# Mutating a minibinder against Pcc1

The target is the transcription factor Pcc1 from Acidilobus.

Target sequence: MIEVRVEVGDPATSASVVDSLNVDNKLTPKGVTATCQQEGSLVICKVRVKECDDPRRVLTARNTIDDLLINLRASLASIRALKGSEG

Starting binder sequence: SLKEAMVEFVLSIVEKAEELPNHEVTLPAVPPGLLRKLRRARQSGDEAETDKILQEIAKQAMKALAKAQ

A model of the two together, with the target as the first chain:
């Protein structure tokens, strides 16, 4: 189980990021599950990869985690841009 | 090979996570301090140390997978 924890600075931001990521997490490939949750101002994403005894499955898991991290960064950047503009 | 795939897996996670503020990454059976040493070696440009740490992380991850089987 892989865990990524990101301190985003406030609970409203962490909640928005988590909601955004969980929409995409429903589309994970077979053998990979991703769930994100907030704990105050933390975003905590847990990724479970089953049957990592095949290099092809390891590479599939890599792509899934790469997508999660890209989406997390994008969601955080979008939310912070809105906060800066008071939009 | 499985080991090579695991090395690429770990490296990709670390590279992508470095773009995030105030983050921590946890891998199964891999001490968090080892992951931080990897990040520091990468930032200093020490390719030999980076590769050495990556091989150790991949070895520990594969060992955890084998134990779970």
């Amino acid at each position: 189980m892989i865990e990524v924890r990101v301190e985003v600075g406030d609970p409203a931001t962490s909640a928005s990021v988590v909601d955004s990521l969980n929409v995409d997490n429903k589309l994970t490939p077979k053998g990979v599950t991703a769930t994100c949750q907030q704990e105050g101002s933390l975003v905590i994403c847990k990724v479970r990869v089953k049957e990592c005894d095949d290099p092809r499955r390891v590479l599939t898991a890599r792509n899934t985690i790469d997508d999660l991290l890209i989406n997390l960064r994008a969601s955080l950047a979008s939310i912070r841009a809105l906060k800066g503009s008071e939009g | 090979s499985l080991k090579e795939a695991m090395v690429e897996f770990v490296l990709s996670i670390v590279e992508k996570a470095e773009e995030l503020p105030n983050h921590e990454v946890t891998l199964p059976a891999v001490p968090p301090g080892l992951l931080r040493k990897l990040r520091r070696a990468r930032q200093s440009g020490d390719e030999a140390e980076t590769d050495k740490i990556l091989q150790e992380i991949a070895k520990q991850a594969m060992k955890a997978l084998a134990k779970a089987q």

Every structure and binding effect described here is a computed prediction, not a measurement.

## Step 1: Leu20 to Met, Leu27 to Lys

Problem: If the binder carries Leu20 to Met and Leu27 to Lys, does binding get stronger?

Solution: No, predicted binding weakens greatly, so the starting design stays. The binder's Leu20 originally rests against target Val6, Leu72 and Arg73, and its Leu27 against target Ile2. The mutant cannot be placed reliably, perhaps because these largely nonpolar contacts are disturbed.

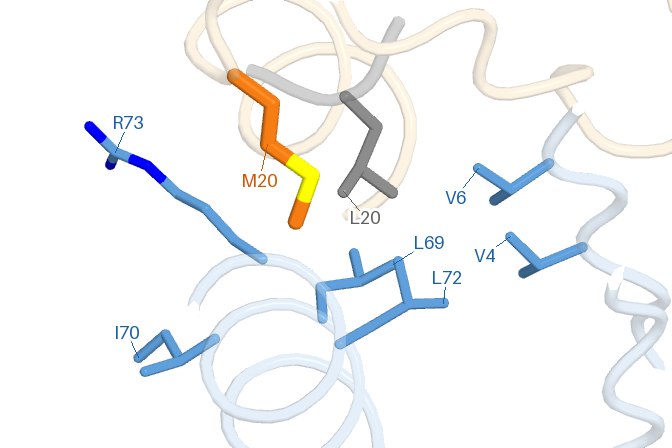
Leu20 to Met near target Val6, Leu72 and Arg73, with the old side chain gray, the new orange and target residues blue. Here and below, any dashes link polar atoms that lie close in one sampled model; only those that persist from model to model count as bonds in the text.

## Step 2: Ile13 to Val, Lys16 to Arg

Problem: Do Ile13 to Val and Lys16 to Arg raise or lower binding?

Solution: Neither; predicted binding is about the same, and both are dropped. In the first helix, Val13 still touches target Ile65, while Arg16 adds a salt bridge to target Asp66 without evident net benefit.

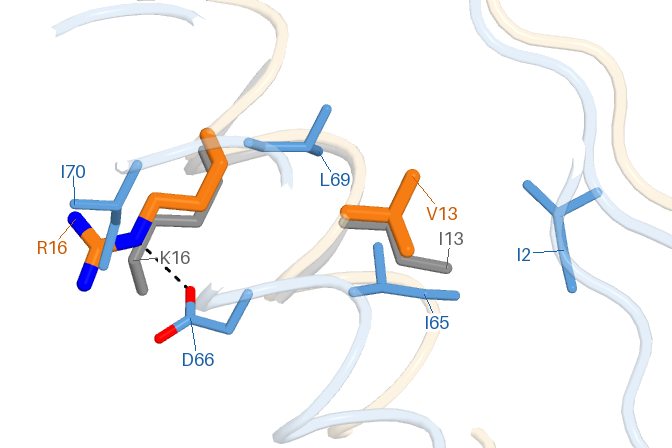
Lys16 to Arg and Ile13 to Val near target Ile65 and Asp66.

## Step 3: Phe9 to Met, Pro28 to Glu, Pro32 to Gly

Problem: What is the call on these three mutations: keep, cut or indifferent?

Solution: Indifferent; modelled binding is flat, so none carries forward. Met9 retains target Val58 and Arg62 but loses Ile2, Ala61 and Ile65. New hydrogen bonds from the binder's Glu28 to target Met1 may compensate. Position 32 makes no lasting contact either way.

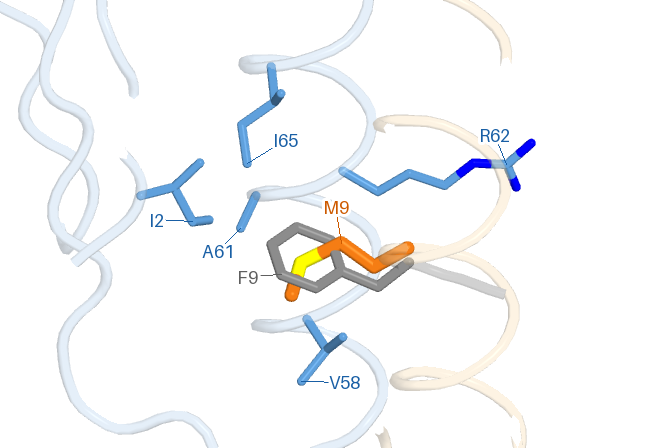
Phe9 to Met near target Ile2, Val58 and Arg62.

## Step 4: Leu2 to Lys, Ala5 to Gly, Leu20 to Arg

Problem: What consequence does this trio have for binding?

Solution: Predicted binding becomes much weaker, and all three are discarded. No dependable complex emerges. Leu2 and Ala5 normally cover target Pro55, so all three mutations remove nonpolar side chains from the interface; glycine may also loosen the helix.

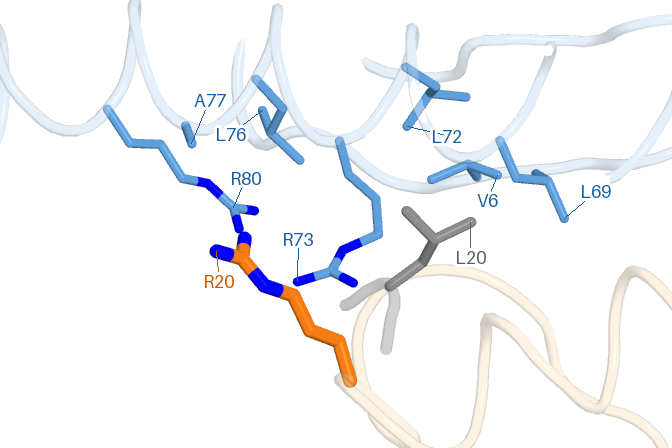
Leu20 to Arg near target Val6, Leu72 and Arg73.

## Step 5: Thr26 to Lys, Pro28 to Glu

Problem: After Thr26 to Lys and Pro28 to Glu, how well does the binder bind?

Solution: About as well as before, by prediction, so neither is kept. Position 26, on the binder's strand, holds its backbone hydrogen bond to target Glu3. Glu28 again adds hydrogen bonds to target Met1, with no overall gain.

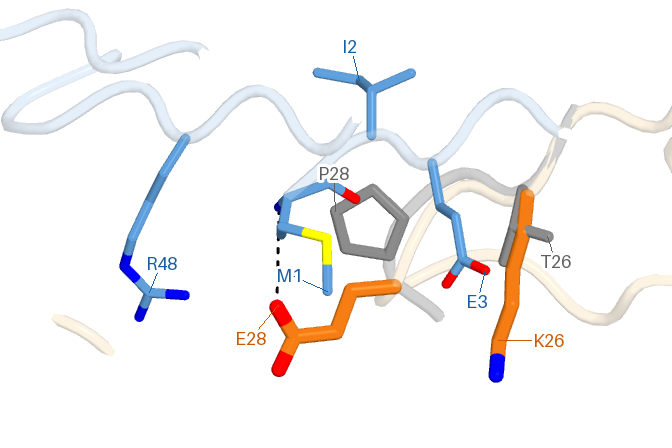
Thr26 to Lys and Pro28 to Glu near target Met1 and Glu3.

## Step 6: Leu20 to Phe, Thr26 to Lys, Gln60 to Lys

Problem: If the binder carries these three mutations, does binding get stronger?

Solution: Yes, predicted binding strengthens, making this the best design so far. The larger Phe20 keeps leucine's contacts and reaches target Leu76, which the binder's Pro21 releases. Lys26 now forms a salt bridge with target Glu3, despite the nearby positive charge of target Arg5. Position 60 has no steady contact. Both packing and charge pairing may contribute.

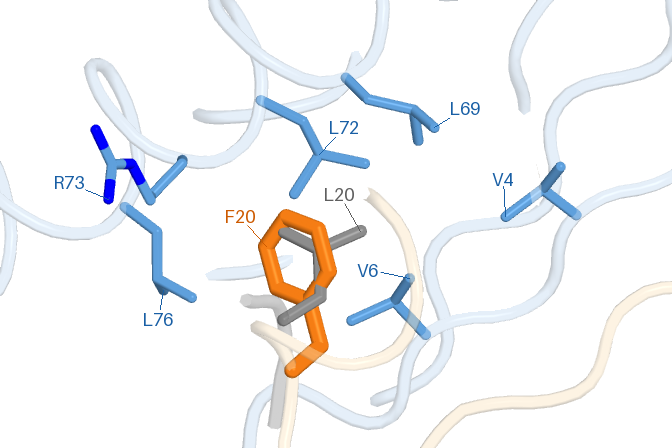
Leu20 to Phe near target Val6, Leu72, Arg73 and Leu76.

## Step 7: Phe9 to Met, Lys16 to Arg

Problem: Relative to the best design so far, does this pair raise or lower binding?

Solution: It is expected to raise it, and both carry forward. Met9 touches target Ile2, Val58 and Arg62, giving up Ala61 and Ile65, while Arg16 gains a salt bridge to target Asp66. Each appears earlier in a neutral combination, so their value seems to depend on the surrounding sequence.

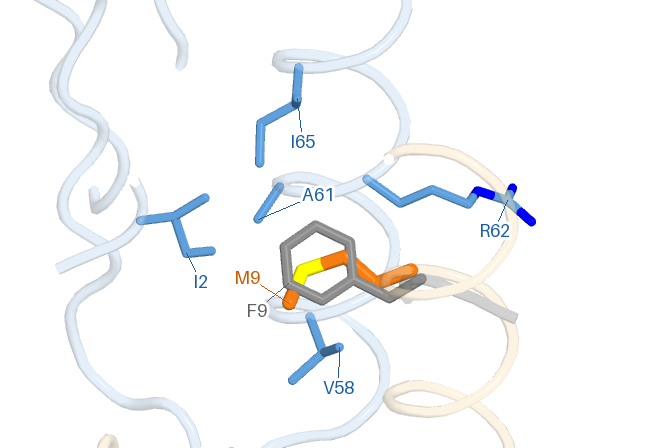
Phe9 to Met near target Ile2, Val58 and Arg62.

## Step 8: Ile13 to Ala, Leu27 to Ile

Problem: Keep, cut or indifferent on Ile13 to Ala with Leu27 to Ile?

Solution: Indifferent; computed binding is flat, and neither is adopted. Position 13 trades target Ile65 for Ile2, which position 27 still touches. The binder's Met9 picks up target Ile65, possibly covering for the shorter side chain.

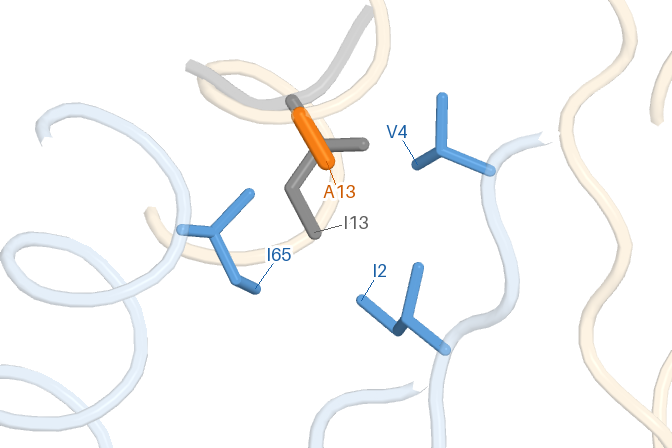
Ile13 to Ala near target Ile2, Val4 and Ile65.

## Step 9: Ser1 to Ile, Asn22 to Glu, Pro28 to Tyr

Problem: What do these three mutations do to binding?

Solution: Predicted binding becomes far weaker, so they are dropped. Ile1 settles against target Pro55, and Tyr28 adds a backbone hydrogen bond to target Met1. Glu22 keeps its backbone bond to target Glu7 but brings two negative charges together, a plausible cause of the loss.

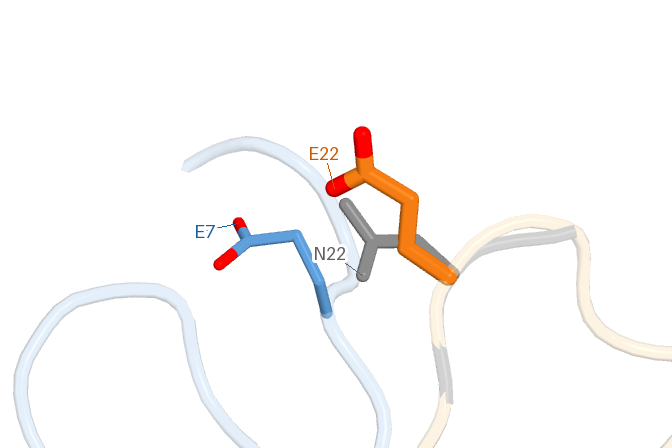
Asn22 to Glu beside target Glu7.

## Step 10: Ser12 to Thr, Ala66 to Ile

Problem: After Ser12 to Thr and Ala66 to Ile, how well does the binder bind?

Solution: Much better, by prediction, and both join the best design so far. Thr12 lies against target Arg62 and Asp66, hydrogen bonding to the former where serine bonds to the latter. In the third helix, Ile66 reaches target Cys52 and Asp53, unlike alanine, and the binder's Gln69 gains a hydrogen bond to the Cys52 backbone. A firmer grip on this target loop may help.

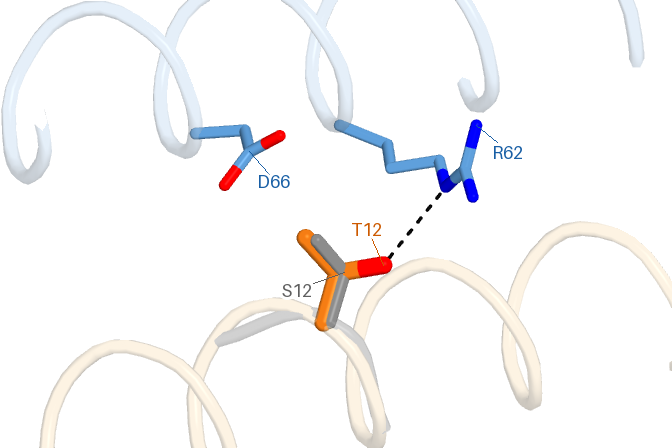
Ser12 to Thr near target Arg62 and Asp66.

## Step 11: Glu8 to Ala, Met9 to Tyr, Glu24 to Trp

Problem: With these three mutations, does binding get stronger?

Solution: No, predicted binding stays about the same, and none is kept. Ala8 and Trp24 still touch target Arg62 and Arg5, respectively, but lose the glutamates' salt bridges. Tyr9 adds contact with target Ile65, perhaps offsetting that cost.

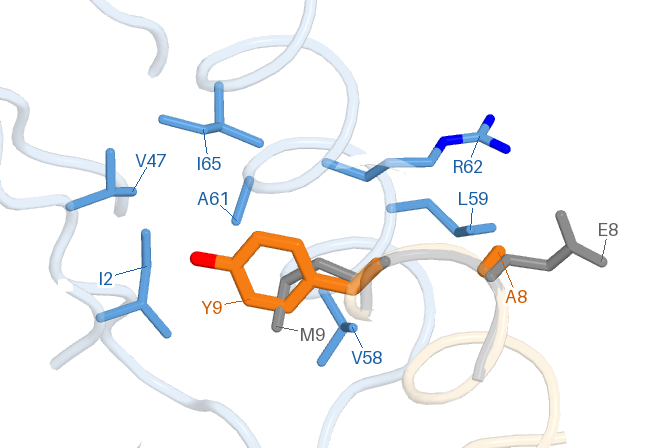
Met9 to Tyr and Glu8 to Ala near target Arg62 and Ile65.

## Step 12: His23 to Tyr, Pro28 to Met

Problem: Do His23 to Tyr and Pro28 to Met raise or lower binding?

Solution: They lower predicted binding sharply and are discarded. Position 23 only grazes target Val6 and Arg5 either way, while Met28 gains a backbone hydrogen bond to target Met1. These local contacts do not explain the drop, though elsewhere Met9, Thr12 and Ile66 of the binder each lose an interaction.

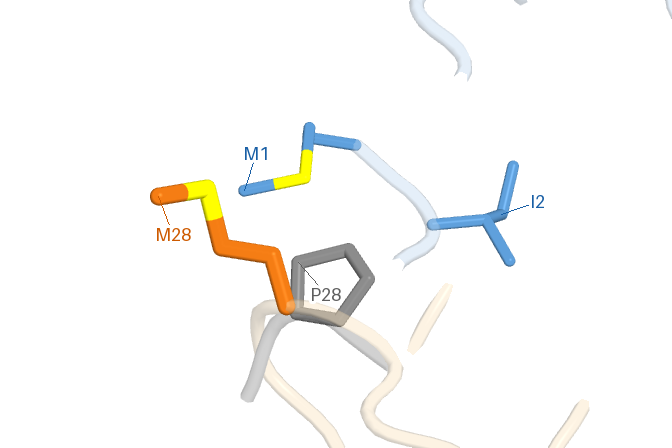
Pro28 to Met near target Met1 and Ile2.

## Step 13: Glu8 to Gln, Gln69 to His

Problem: Keep, cut or indifferent on Glu8 to Gln with Gln69 to His?

Solution: Cut; modelled binding worsens. Neutral Gln8 cannot form the salt bridge to target Arg62, and the terminal His69 loses glutamine's hydrogen bonds to the backbone of target Glu51 and Cys52. Since step 11 tolerates losing that bridge, the hydrogen bonds may matter more.

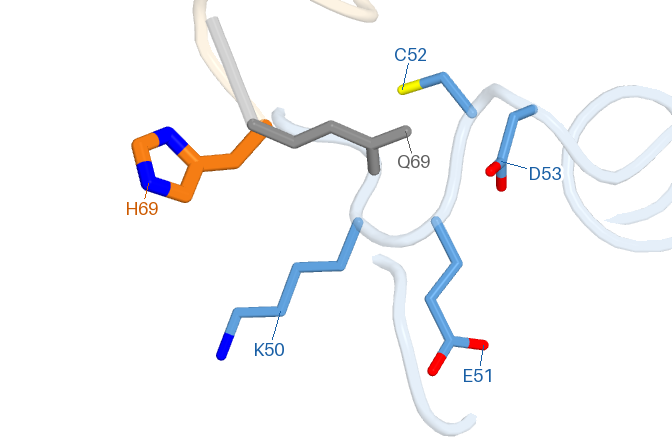
Gln69 to His near target Glu51 and Cys52.

## Step 14: Met9 to Trp, Asn22 to Lys

Problem: What consequence do Met9 to Trp and Asn22 to Lys have?

Solution: Computed binding becomes much weaker, so both are dropped. Trp9 adds target Ile65, Lys22 retains target Glu7, and the binder's Gln69 loses its bond to target Cys52. Tryptophan may be too bulky, but the contacts give no clear cause.

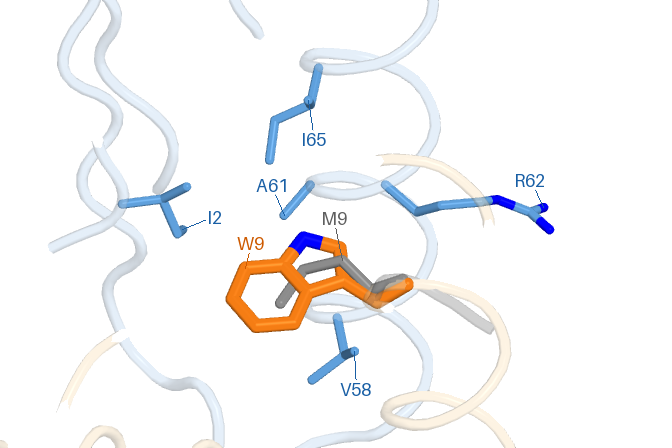
Met9 to Trp near target Val58, Ala61 and Ile65.

## Step 15: Leu2 to Pro, Phe20 to Arg

Problem: After Leu2 to Pro and Phe20 to Arg, how well does the binder bind?

Solution: Far less well, by prediction, and neither stays. Pro2 preserves contact with target Asp53 and Pro55. Arg20, however, loses target Val6, Leu72 and Leu76 and sits beside the target's positive Arg73, suggesting both lost packing and repulsion.

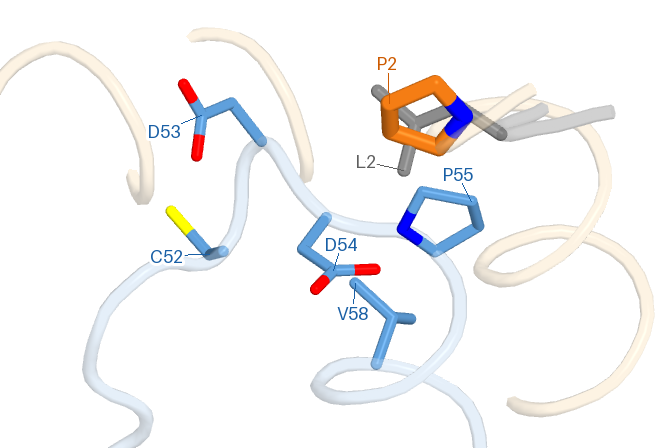
Leu2 to Pro near target Asp53 and Pro55.

## Step 16: Met6 to Leu, Ile66 to Phe

Problem: If the binder carries Met6 to Leu and Ile66 to Phe, does binding strengthen?

Solution: No, it is predicted to weaken greatly, and both are discarded. Leu6 still meets target Val58, and Phe66 target Cys52 and Asp53. The binder's Gln69 loses its bond to Cys52, hinting that the ring fits this loop poorly, though the size of the drop remains unexplained.

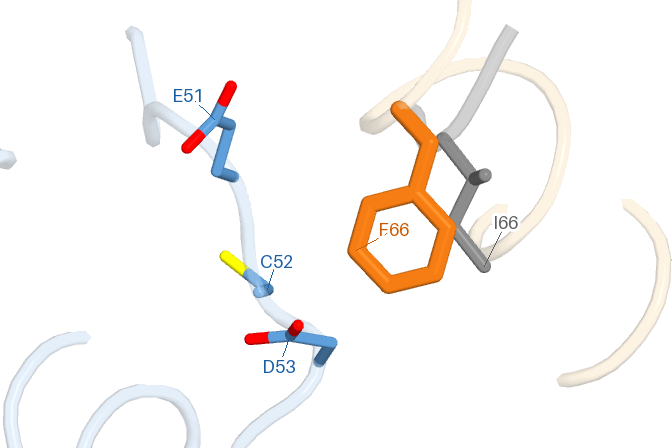
Ile66 to Phe near target Cys52 and Asp53.

## Step 17: Met6 to Ile, Lys26 to Phe

Problem: Do Met6 to Ile and Lys26 to Phe raise or lower binding?

Solution: They are expected to lower it, so neither is kept. Ile6 retains target Val58. Phe26 keeps the backbone bond to target Glu3 but forfeits the salt bridge, which may outweigh removing a positive charge near target Arg5.

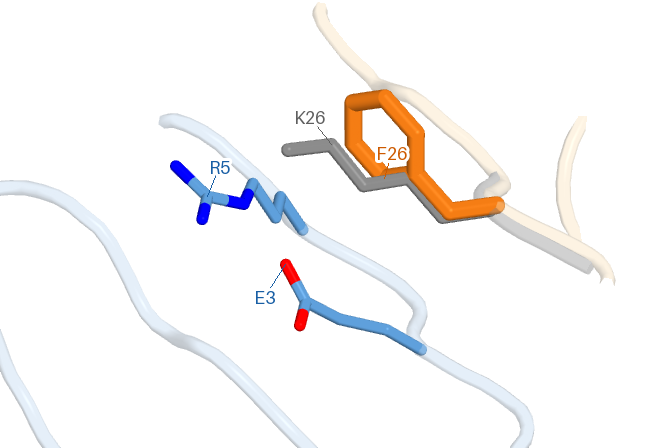
Lys26 to Phe near target Glu3 and Arg5.

## Step 18: Met6 to Lys, Arg16 to Val

Problem: Keep, cut or indifferent on Met6 to Lys with Arg16 to Val?

Solution: Cut; predicted binding worsens severely, and the binder's placement becomes uncertain. Lysine puts a charge where methionine meets the target's nonpolar Val58, and valine cannot replace arginine's salt bridge to target Asp66. Either could be responsible.

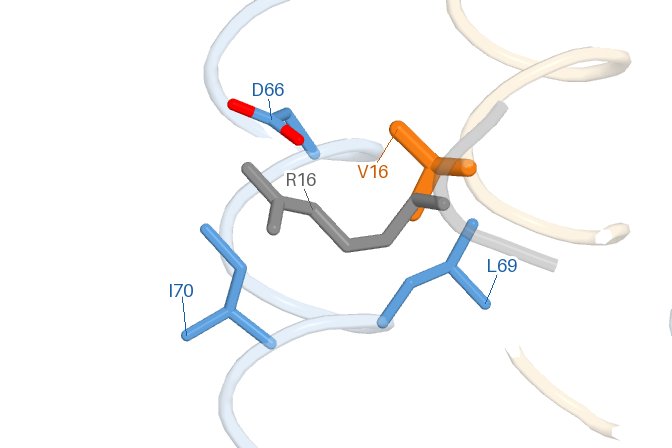
Arg16 to Val near target Asp66, Leu69 and Ile70.

## Step 19: Met6 to Phe, Ile13 to Ala

Problem: What consequence do Met6 to Phe and Ile13 to Ala have?

Solution: Predicted binding becomes stronger, and both are kept. Phe6 rests on target Val58 as methionine does, while Ala13 only brushes target Ile65 and Leu69. The neutral result with Ala13 in step 8 hints at a role for the ring, but neither mutation is isolated and the contacts do not explain the gain.

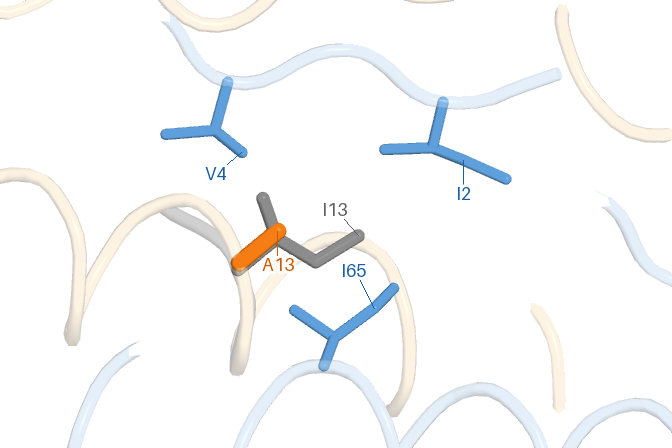
Ile13 to Ala near target Ile2, Val4 and Ile65.

## What Pcc1 wants from a binder

The best design overall comes from step 19, with a confidently modelled interface and far better predicted binding than the start. It carries the new residues Phe6, Met9, Thr12, Ala13, Arg16, Phe20, Lys26, Lys60 and Ile66.

Final sequence: SLKEAFVEMVLTAVERAEEFPNHEVKLPAVPPGLLRKLRRARQSGDEAETDKILQEIAKKAMKALIKAQ

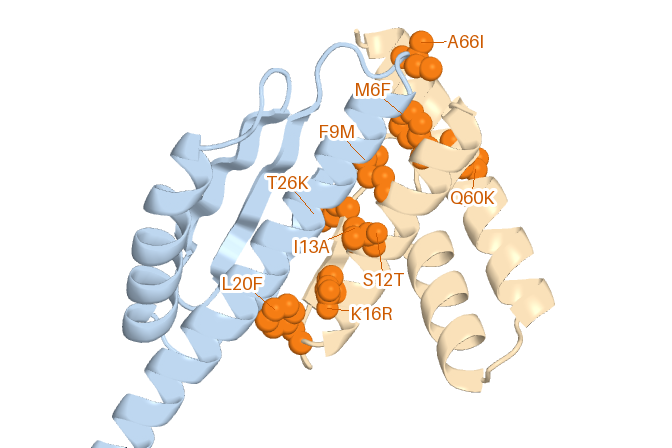
The final complex, with the target pale blue, the binder pale orange and mutated side chains as orange spheres.

Along the binder's first helix, the predictions favor nonpolar side chains at positions 2, 5, 6 and 9, together covering target Pro55, Val58 and Ile65. Beside them, polar Glu8, Thr12 and Arg16 engage target Arg62 and Asp66, while position 13 can be small.

They also favor a large hydrophobic residue such as Phe20 against target Val6, Leu72 and Leu76. Binder positions 22, 24 and 26 pair through their backbones with target Glu7, Arg5 and Glu3, with neutral asparagine preferred at 22 and lysine at 26. Aliphatic Ile66 and hydrogen-bonding Gln69 hold the target loop around Cys52.

The choices to avoid, each seen only alongside other mutations, are lysine at binder positions 6 or 27, arginine at 20, either charge at 22, tryptophan at 9 and phenylalanine at 66. Extra backbone bonding at position 28 brings no predicted gain in any combination tried.